# Mutating an antibody Fv against a Hibiscus trionum histone acetyltransferase

The target is a histone acetyltransferase from Hibiscus trionum, possibly a single domain of it.

Target sequence: MMKKLSKVLEVLLHSARCRSRCSDPHCHLMKKLFSHSKACTVRSSGGCRHCKKAWLILIMHARNCKESDCVVPRCRDLKQHAKSLAQKPAVV

Starting Fv, numbered sequentially along each chain: VH: QVQLQQSGAELVKPGASVKISCKASGYNFTYYDLNWVKQRPGKGLEWIGQIDPESGDVNYNGKFKGKATLTADKSSSTAYMQFSSLTSEDSAVYFCAREKDFFSDGFDYWGQGTTLTVSS VL: DIQMTQTTSSLSASLGDRVSISCRASQDLYYSVNWYQQKPDGTVKLLIHYSDYLHSGVPSRFSGSGFGTDYSLTITNLEQEDIATYFCQQSYIYPVTFGAGTKLEIK

Modelled complex:
Amino acid sequence: MMKKLSKVLEVLLHSARCRSRCSDPHCHLMKKLFSHSKACTVRSSGGCRHCKKAWLILIMHARNCKESDCVVPRCRDLKQHAKSLAQKPAVV
Amino acid sequence: QVQLQQSGAELVKPGASVKISCKASGYNFTYYDLNWVKQRPGKGLEWIGQIDPESGDVNYNGKFKGKATLTADKSSSTAYMQFSSLTSEDSAVYFCAREKDFFSDGFDYWGQGTTLTVSS
Amino acid sequence: DIQMTQTTSSLSASLGDRVSISCRASQDLYYSVNWYQQKPDGTVKLLIHYSDYLHSGVPSRFSGSGFGTDYSLTITNLEQEDIATYFCQQSYIYPVTFGAGTKLEIK
Repeated sequence: MMKKLSKVLEVLLHSARCRSRCSDPHCHLMKKLFSHSKACTVRSSGGCRHCKKAWLILIMHARNCKESDCVVPRCRDLKQHAKSLAQKPAVV
Repeated sequence: QVQLQQSGAELVKPGASVKISCKASGYNFTYYDLNWVKQRPGKGLEWIGQIDPESGDVNYNGKFKGKATLTADKSSSTAYMQFSSLTSEDSAVYFCAREKDFFSDGFDYWGQGTTLTVSS
Repeated sequence: DIQMTQTTSSLSASLGDRVSISCRASQDLYYSVNWYQQKPDGTVKLLIHYSDYLHSGVPSRFSGSGFGTDYSLTITNLEQEDIATYFCQQSYIYPVTFGAGTKLEIK
């Protein structure tokens, strides 16, 4: 899991810092993923696969992120809920 | 080159079990989810389920839960789909297909298909 | 489950033509649509992913578009090799579902 997501986490960080149109298709798709989550009426709890992916990578990023002013969406909020994040693996 | 090589055609009797294999080559097997798809003549495509070869976790289409069992063997880079209690409704061509990546879940490589015939 | 409807089951066109194949979903997909080509010999290839991204190695005469519940695949400058059945697929919500397919024939 960690190895196959390491590239995705790099793209997450890049896309959060990228100010303009980017020629990297992965950066563009990452931005669309987070744009989707703002408009989605189903969300992760309703079975939306894209919201589940967004939630997964945000949780994984936040577990290891030490930046107090991290620009990754929801990172600061997720750090504050570290105990609730630790309980999610039990739902597997 | 990425390739998914499926096992050969099967002719089986109702009530039997069958196990279809899908051998992956040309990429890191545990980095991509594998999907299984059913196609009957003159019918569309039905998604059976998806396996993560790294963890062994499976997402089943509820229609096939209890009917199909998806597994993967990391050491041989091979995914398997086993059917139990076969009926004539299970006669179809079955494909394995690789999910493209995290950003897109299109199936970018497909096996050649395995024809299953269940005949009384 | 999300229903995917391809109302045109069969389509005839001439070499060099432009055709569009429609796909309608029973609910918003937020661009989570993929398109596949199945050749007469049964081989299946990905053409378009995430509504309008051309898969690598696919000719640029294929394109995708759409919004909400309505998506389409467009093929320009039709070639003999485009004889195939075309399927849309939603990947938004489990279970993954497909349209019934549109068979393209060249006159």

All structures and binding outcomes here are computed predictions, not assay measurements.

## Light tyrosine 92 to methionine

Light Tyr92, in CDR-L3, rests against target His36, Cys40, Val42 and Cys48 and shares a backbone hydrogen bond with Arg49. On this prediction, methionine would make binding much stronger, and the mutant becomes the working design.

Met92 keeps the backbone bond and the contacts with target His36 and Cys48, while light Tyr30 gains hydrogen bonding to target Thr41. A slimmer, flexible side chain may let the neighbouring loop settle closer.

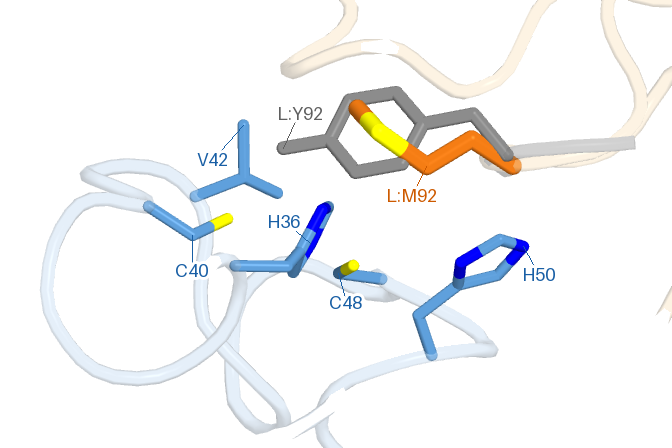
Light tyrosine 92 (gray) to methionine (orange), with target His36, Cys40, Val42, Cys48 and His50 in blue. In every panel, a dashed line is a polar contact in that particular model; the discussion ignores those that don't recur across predictions.

## Heavy aspartate 101 to lysine

Heavy Asp101, in CDR-H3, only grazes target His26 and Lys53. Engineered into the working design, lysine greatly loosens predicted binding, so aspartate stays.

The mutant cannot be placed reliably on the target. Repulsion from nearby target lysines is plausible, but only a guess.

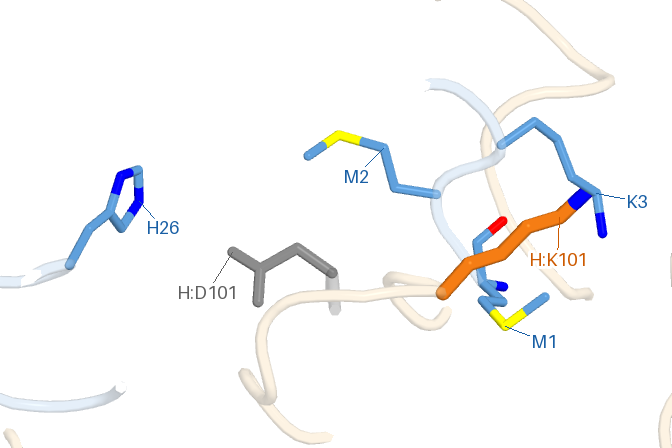
Heavy aspartate 101 to lysine, overlaid on the earlier pose, with target Met1, Met2, Lys3 and His26.

## Heavy aspartate 101 to histidine

This step replaces the same aspartate beside target His26 and Lys53. When histidine is introduced, the modelled complex is weaker, and the mutation is dropped.

His101 leans on target Lys4, but heavy Phe102 loses its packing and backbone hydrogen bond with target Lys53. Aspartate may help position the loop.

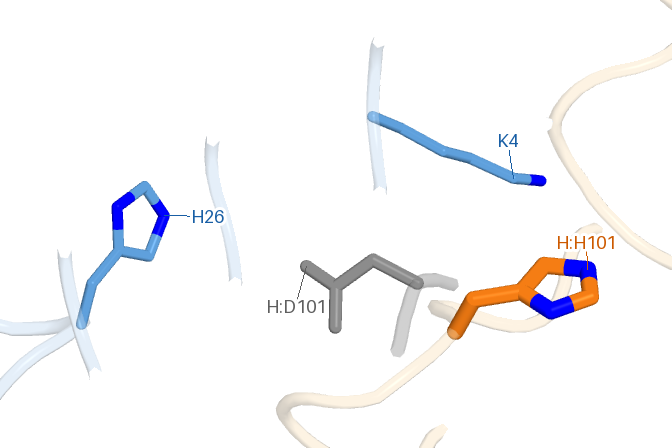
Heavy aspartate 101 to histidine, with target Lys4 and His26.

## Heavy tyrosine 32 to phenylalanine

Heavy Tyr32, in CDR-H1, makes no lasting contact with the target. In a word, the prediction for phenylalanine is neutral, and tyrosine stays.

Phe32 does not engage the target either, which probably explains why the hydroxyl matters little.

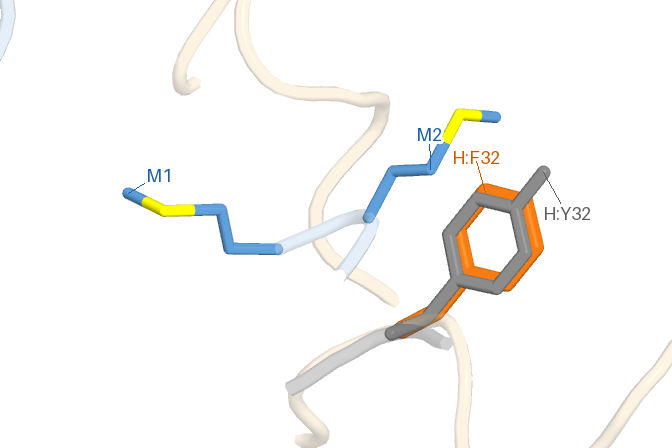
Heavy tyrosine 32 to phenylalanine, with target Met1 and Met2.

## Light tyrosine 31 to glutamine

Light Tyr31, in CDR-L1, lies against target Lys32. The model suggests that glutamine leaves affinity higher than before, and it joins the working design.

Gln31 hardly reaches that lysine. Elsewhere, heavy Phe102 gains contact with target Leu33 and light Met92 with target His50, while light His49 leaves target Leu29. The benefit may come from a small resettling of the interface.

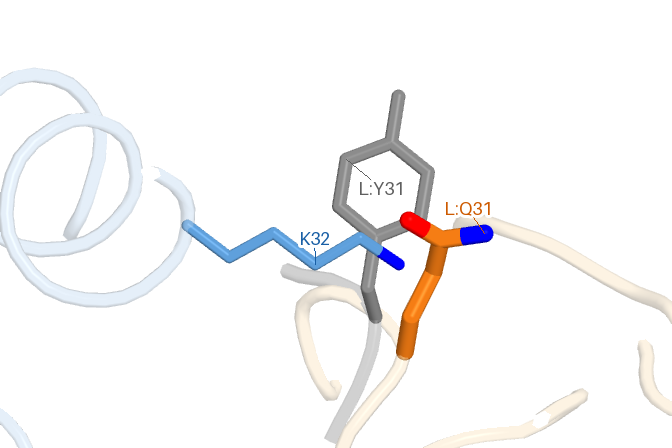
Light tyrosine 31 to glutamine, with target Lys32.

## Heavy aspartate 101 to lysine, with light Gln31 present

Heavy Asp101 still just brushes target His26 and Lys53. On this prediction, lysine would make binding much weaker, so it is not kept.

Lys101 forms a backbone hydrogen bond with target Lys53 but sits near the like charge of target Lys4. As with histidine, heavy Phe102 loses its hold on target Lys53. Repulsion probably adds to the cost of disturbing the loop.

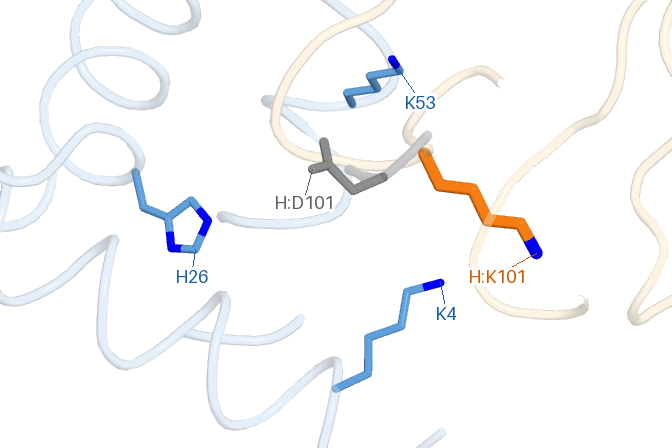
Heavy aspartate 101 to lysine, with target Lys4, His26 and Lys53.

## Light isoleucine 93 to histidine

Light Ile93, in CDR-L3, touches target Val42. Built into the working design, histidine loosens computed binding and is set aside.

His93 reaches target Gly47 and Cys48 as well as Val42, so the contacts do not explain the loss.

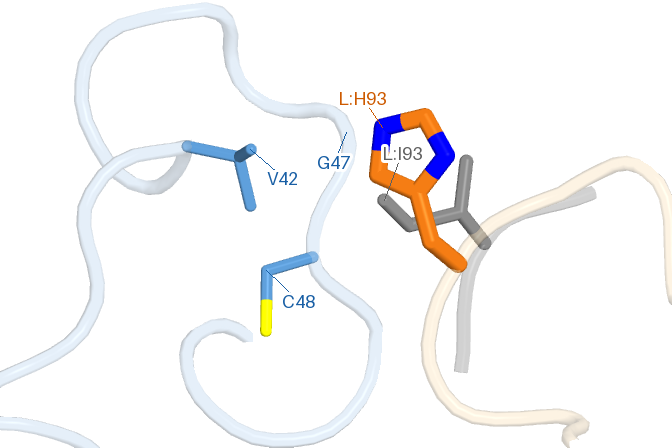
Light isoleucine 93 to histidine, with target Val42, Gly47 and Cys48.

## Light tyrosine 94 to phenylalanine

Light Tyr94, in CDR-L3, lies along target Arg49 and hydrogen-bonds to it. When phenylalanine is introduced, the predicted complex is about as tight as before, and tyrosine stays.

Phe94 keeps the packing without the hydrogen bond, suggesting that the bond adds little.

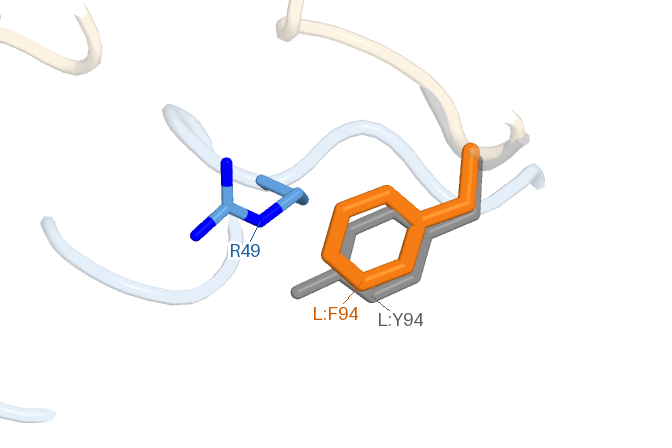
Light tyrosine 94 to phenylalanine, with target Arg49.

## Light serine 91 to aspartate

Light Ser91, in CDR-L3, hydrogen-bonds to target Arg49 through both backbone and side chain. The one-word prediction for aspartate is worse, so serine remains.

Asp91 keeps the backbone bond, but its side chain bonds to target His50 instead. Heavy Phe102 and Phe103 lose contact with target Leu33 and Leu29, respectively, which may outweigh the new polar contacts.

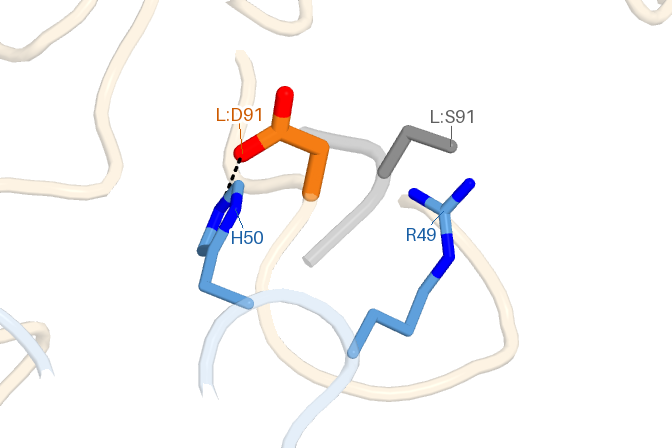
Light serine 91 to aspartate, with target Arg49 and His50.

## Heavy aspartate 52 to tryptophan

Heavy Asp52, in CDR-H2, lost its salt bridge to target Lys4 in the first step and now has no stable target partner. The model suggests that tryptophan lowers affinity, and it is dropped.

Trp52 touches target Met1. A contact with a probably mobile chain end may be worth little, though that does not explain the decline.

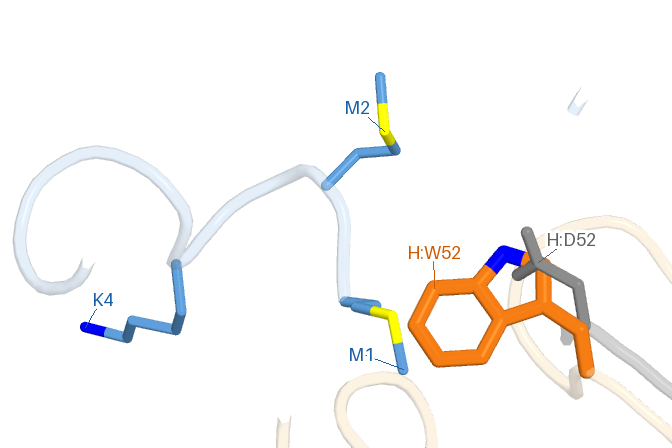
Heavy aspartate 52 to tryptophan, with target Met1, Met2 and Lys4.

## Heavy phenylalanine 102 to methionine

Heavy Phe102, in CDR-H3, nestles among target Leu5, Val8, Leu33, Lys53 and Ile57, with a backbone hydrogen bond to Lys53. On this prediction, methionine would weaken binding, so phenylalanine stays.

Met102 loses that bond and the contacts with target Leu5 and Leu33. The broad ring seems to fill this hydrophobic patch better.

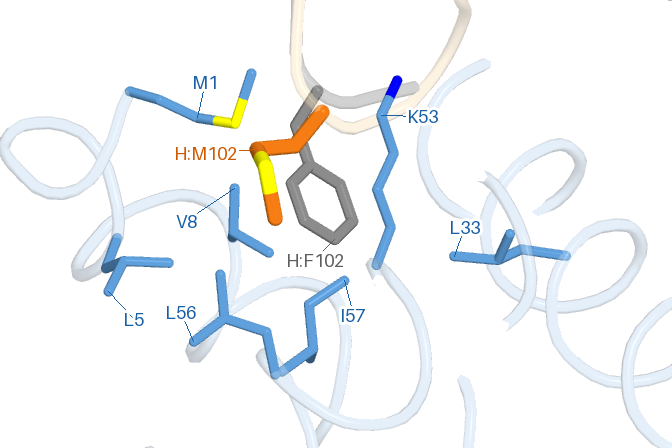
Heavy phenylalanine 102 to methionine, with target Leu5, Val8, Leu33, Lys53 and Ile57.

## Light methionine 92 to aspartate

Light Met92 now sits against target Cys48 and His50, with its backbone bonded to Arg49. Placed in the working design, aspartate sharply loosens predicted binding and is discarded.

Asp92 keeps the backbone bond but leaves target Cys48. It hydrogen-bonds to target His50, while heavy Asp105 loses its own bond to that histidine. Partly burying a charge probably costs more than Asp105 recovers through new salt bridges to target Arg49 and Lys53.

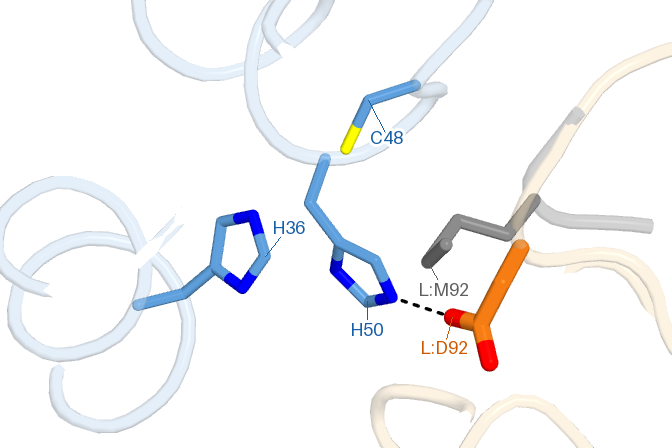
Light methionine 92 to aspartate, with target His36, Cys48 and His50.

## Heavy glutamate 99 to tryptophan

Heavy Glu99, in CDR-H3, forms a salt bridge with target Arg49. When tryptophan is introduced, the modelled complex is weaker, and glutamate stays.

Trp99 rests on the arginine, and heavy Asp105 gains salt bridges to target Arg49 and Lys53. Apparently these do not replace the original charge pair.

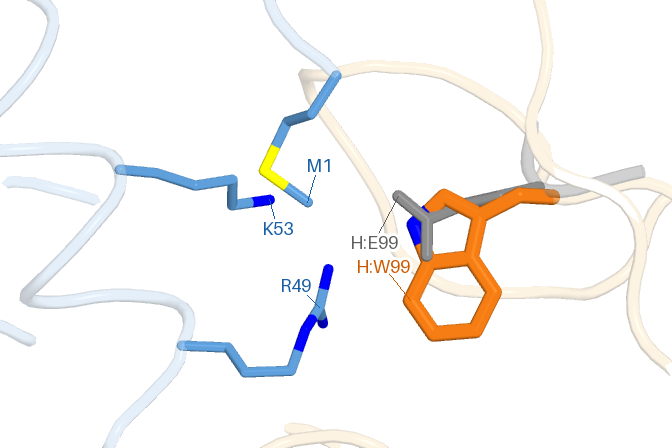
Heavy glutamate 99 to tryptophan, with target Met1, Arg49 and Lys53.

## Heavy glutamate 99 to glutamine

This step swaps heavy Glu99, the partner of target Arg49, for an amide of similar size. Summed up in a word, the computed outcome is worse, and glutamine is not kept.

Gln99 only skims the arginine, which points to charge rather than shape as the important feature.

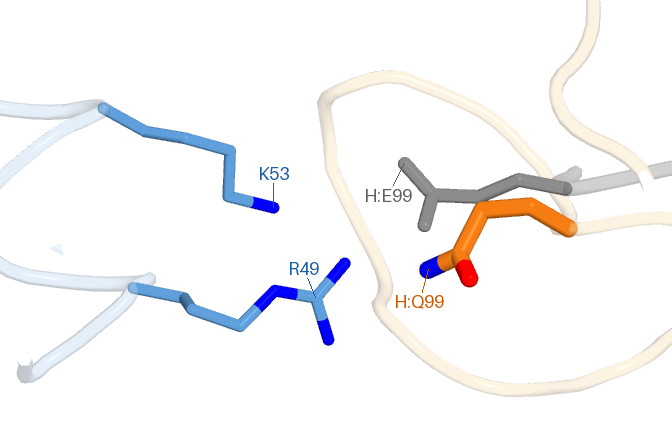
Heavy glutamate 99 to glutamine, with target Arg49 and Lys53.

## Heavy glutamate 99 to serine

Here heavy Glu99, still paired with target Arg49, becomes a short polar residue. The model suggests that serine leaves affinity lower than before, so the working design is unchanged.

Ser99 has no persistent target contact. The missing salt bridge is the likely common cost of large, medium and small replacements alike.

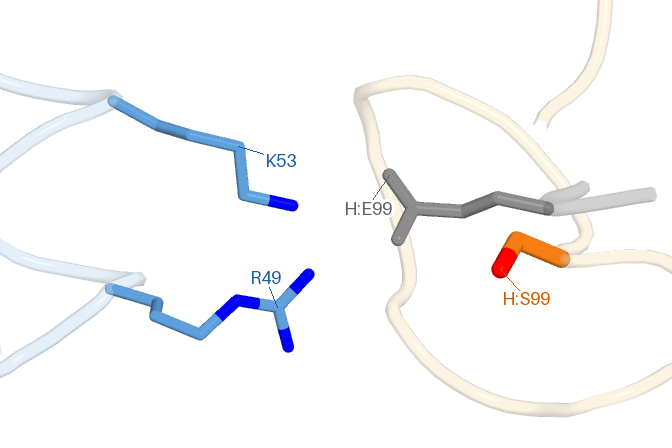
Heavy glutamate 99 to serine, with target Arg49 and Lys53.

## Light tyrosine 94 to leucine

Light Tyr94 offers target Arg49 both packing and a hydrogen bond. On this prediction, leucine would leave binding about the same, and tyrosine is retained.

Leu94 still lies against the arginine. As with phenylalanine, nonpolar bulk seems sufficient, here even without a ring.

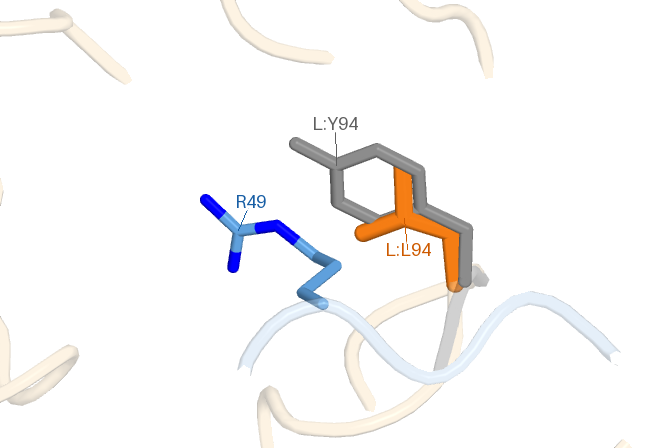
Light tyrosine 94 to leucine, with target Arg49.

## Light tyrosine 30 to tryptophan

Light Tyr30, in CDR-L1, covers target His36, Ala39 and Cys40 and hydrogen-bonds to the backbone of Thr41. Engineered into the working design, tryptophan loosens predicted binding and is dropped.

Trp30 touches the same residues but lacks the hydrogen bond, so the tyrosine hydroxyl probably matters more than a larger ring.

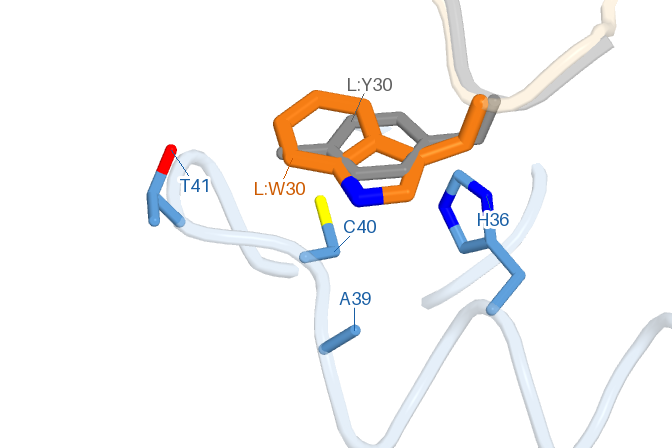
Light tyrosine 30 to tryptophan, with target His36, Ala39, Cys40 and Thr41.

## The design with light Met92 and Gln31

The best design carries light tyrosine 92 to methionine and light tyrosine 31 to glutamine. Its predicted binding is far better than that of the starting Fv, and its interface is modelled with moderate confidence.

Final Fv: VH: QVQLQQSGAELVKPGASVKISCKASGYNFTYYDLNWVKQRPGKGLEWIGQIDPESGDVNYNGKFKGKATLTADKSSSTAYMQFSSLTSEDSAVYFCAREKDFFSDGFDYWGQGTTLTVSS VL: DIQMTQTTSSLSASLGDRVSISCRASQDLYQSVNWYQQKPDGTVKLLIHYSDYLHSGVPSRFSGSGFGTDYSLTITNLEQEDIATYFCQQSMIYPVTFGAGTKLEIK

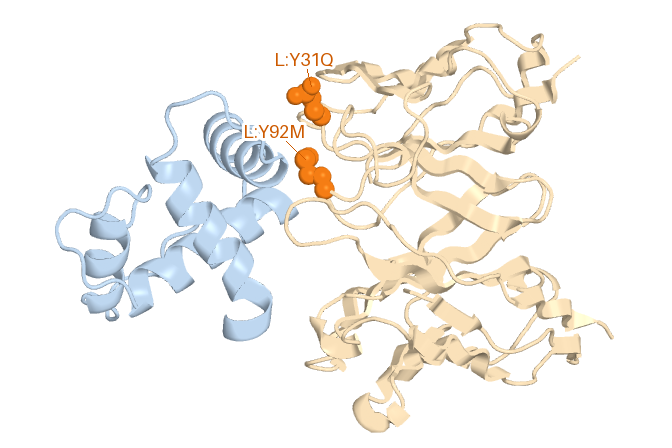
The whole complex, with the target pale blue, the binder pale orange and the side chains of light Gln31 and Met92 as orange spheres.

## What this target wants from a binder

The predictions favor large hydrophobic side chains at heavy 102 and 103, against the target's helical patch around Val8, Leu29, Leu33 and Ile57. Phenylalanine does better than methionine at 102, while the case for Phe103 rests on contacts alone. Around target Arg49, they favor a negative charge at heavy 99 and serine over aspartate at light 91, with tyrosine, phenylalanine or leucine all acceptable at light 94.

Elsewhere on the light chain, they prefer flexible, nonpolar methionine at 92, a hydrogen-bonding tyrosine at 30, glutamine over tyrosine at 31 and isoleucine over histidine at 93. They argue against aspartate at light 92, tryptophan at heavy 52, and lysine or histidine in place of heavy Asp101, even though that aspartate hardly touches the target.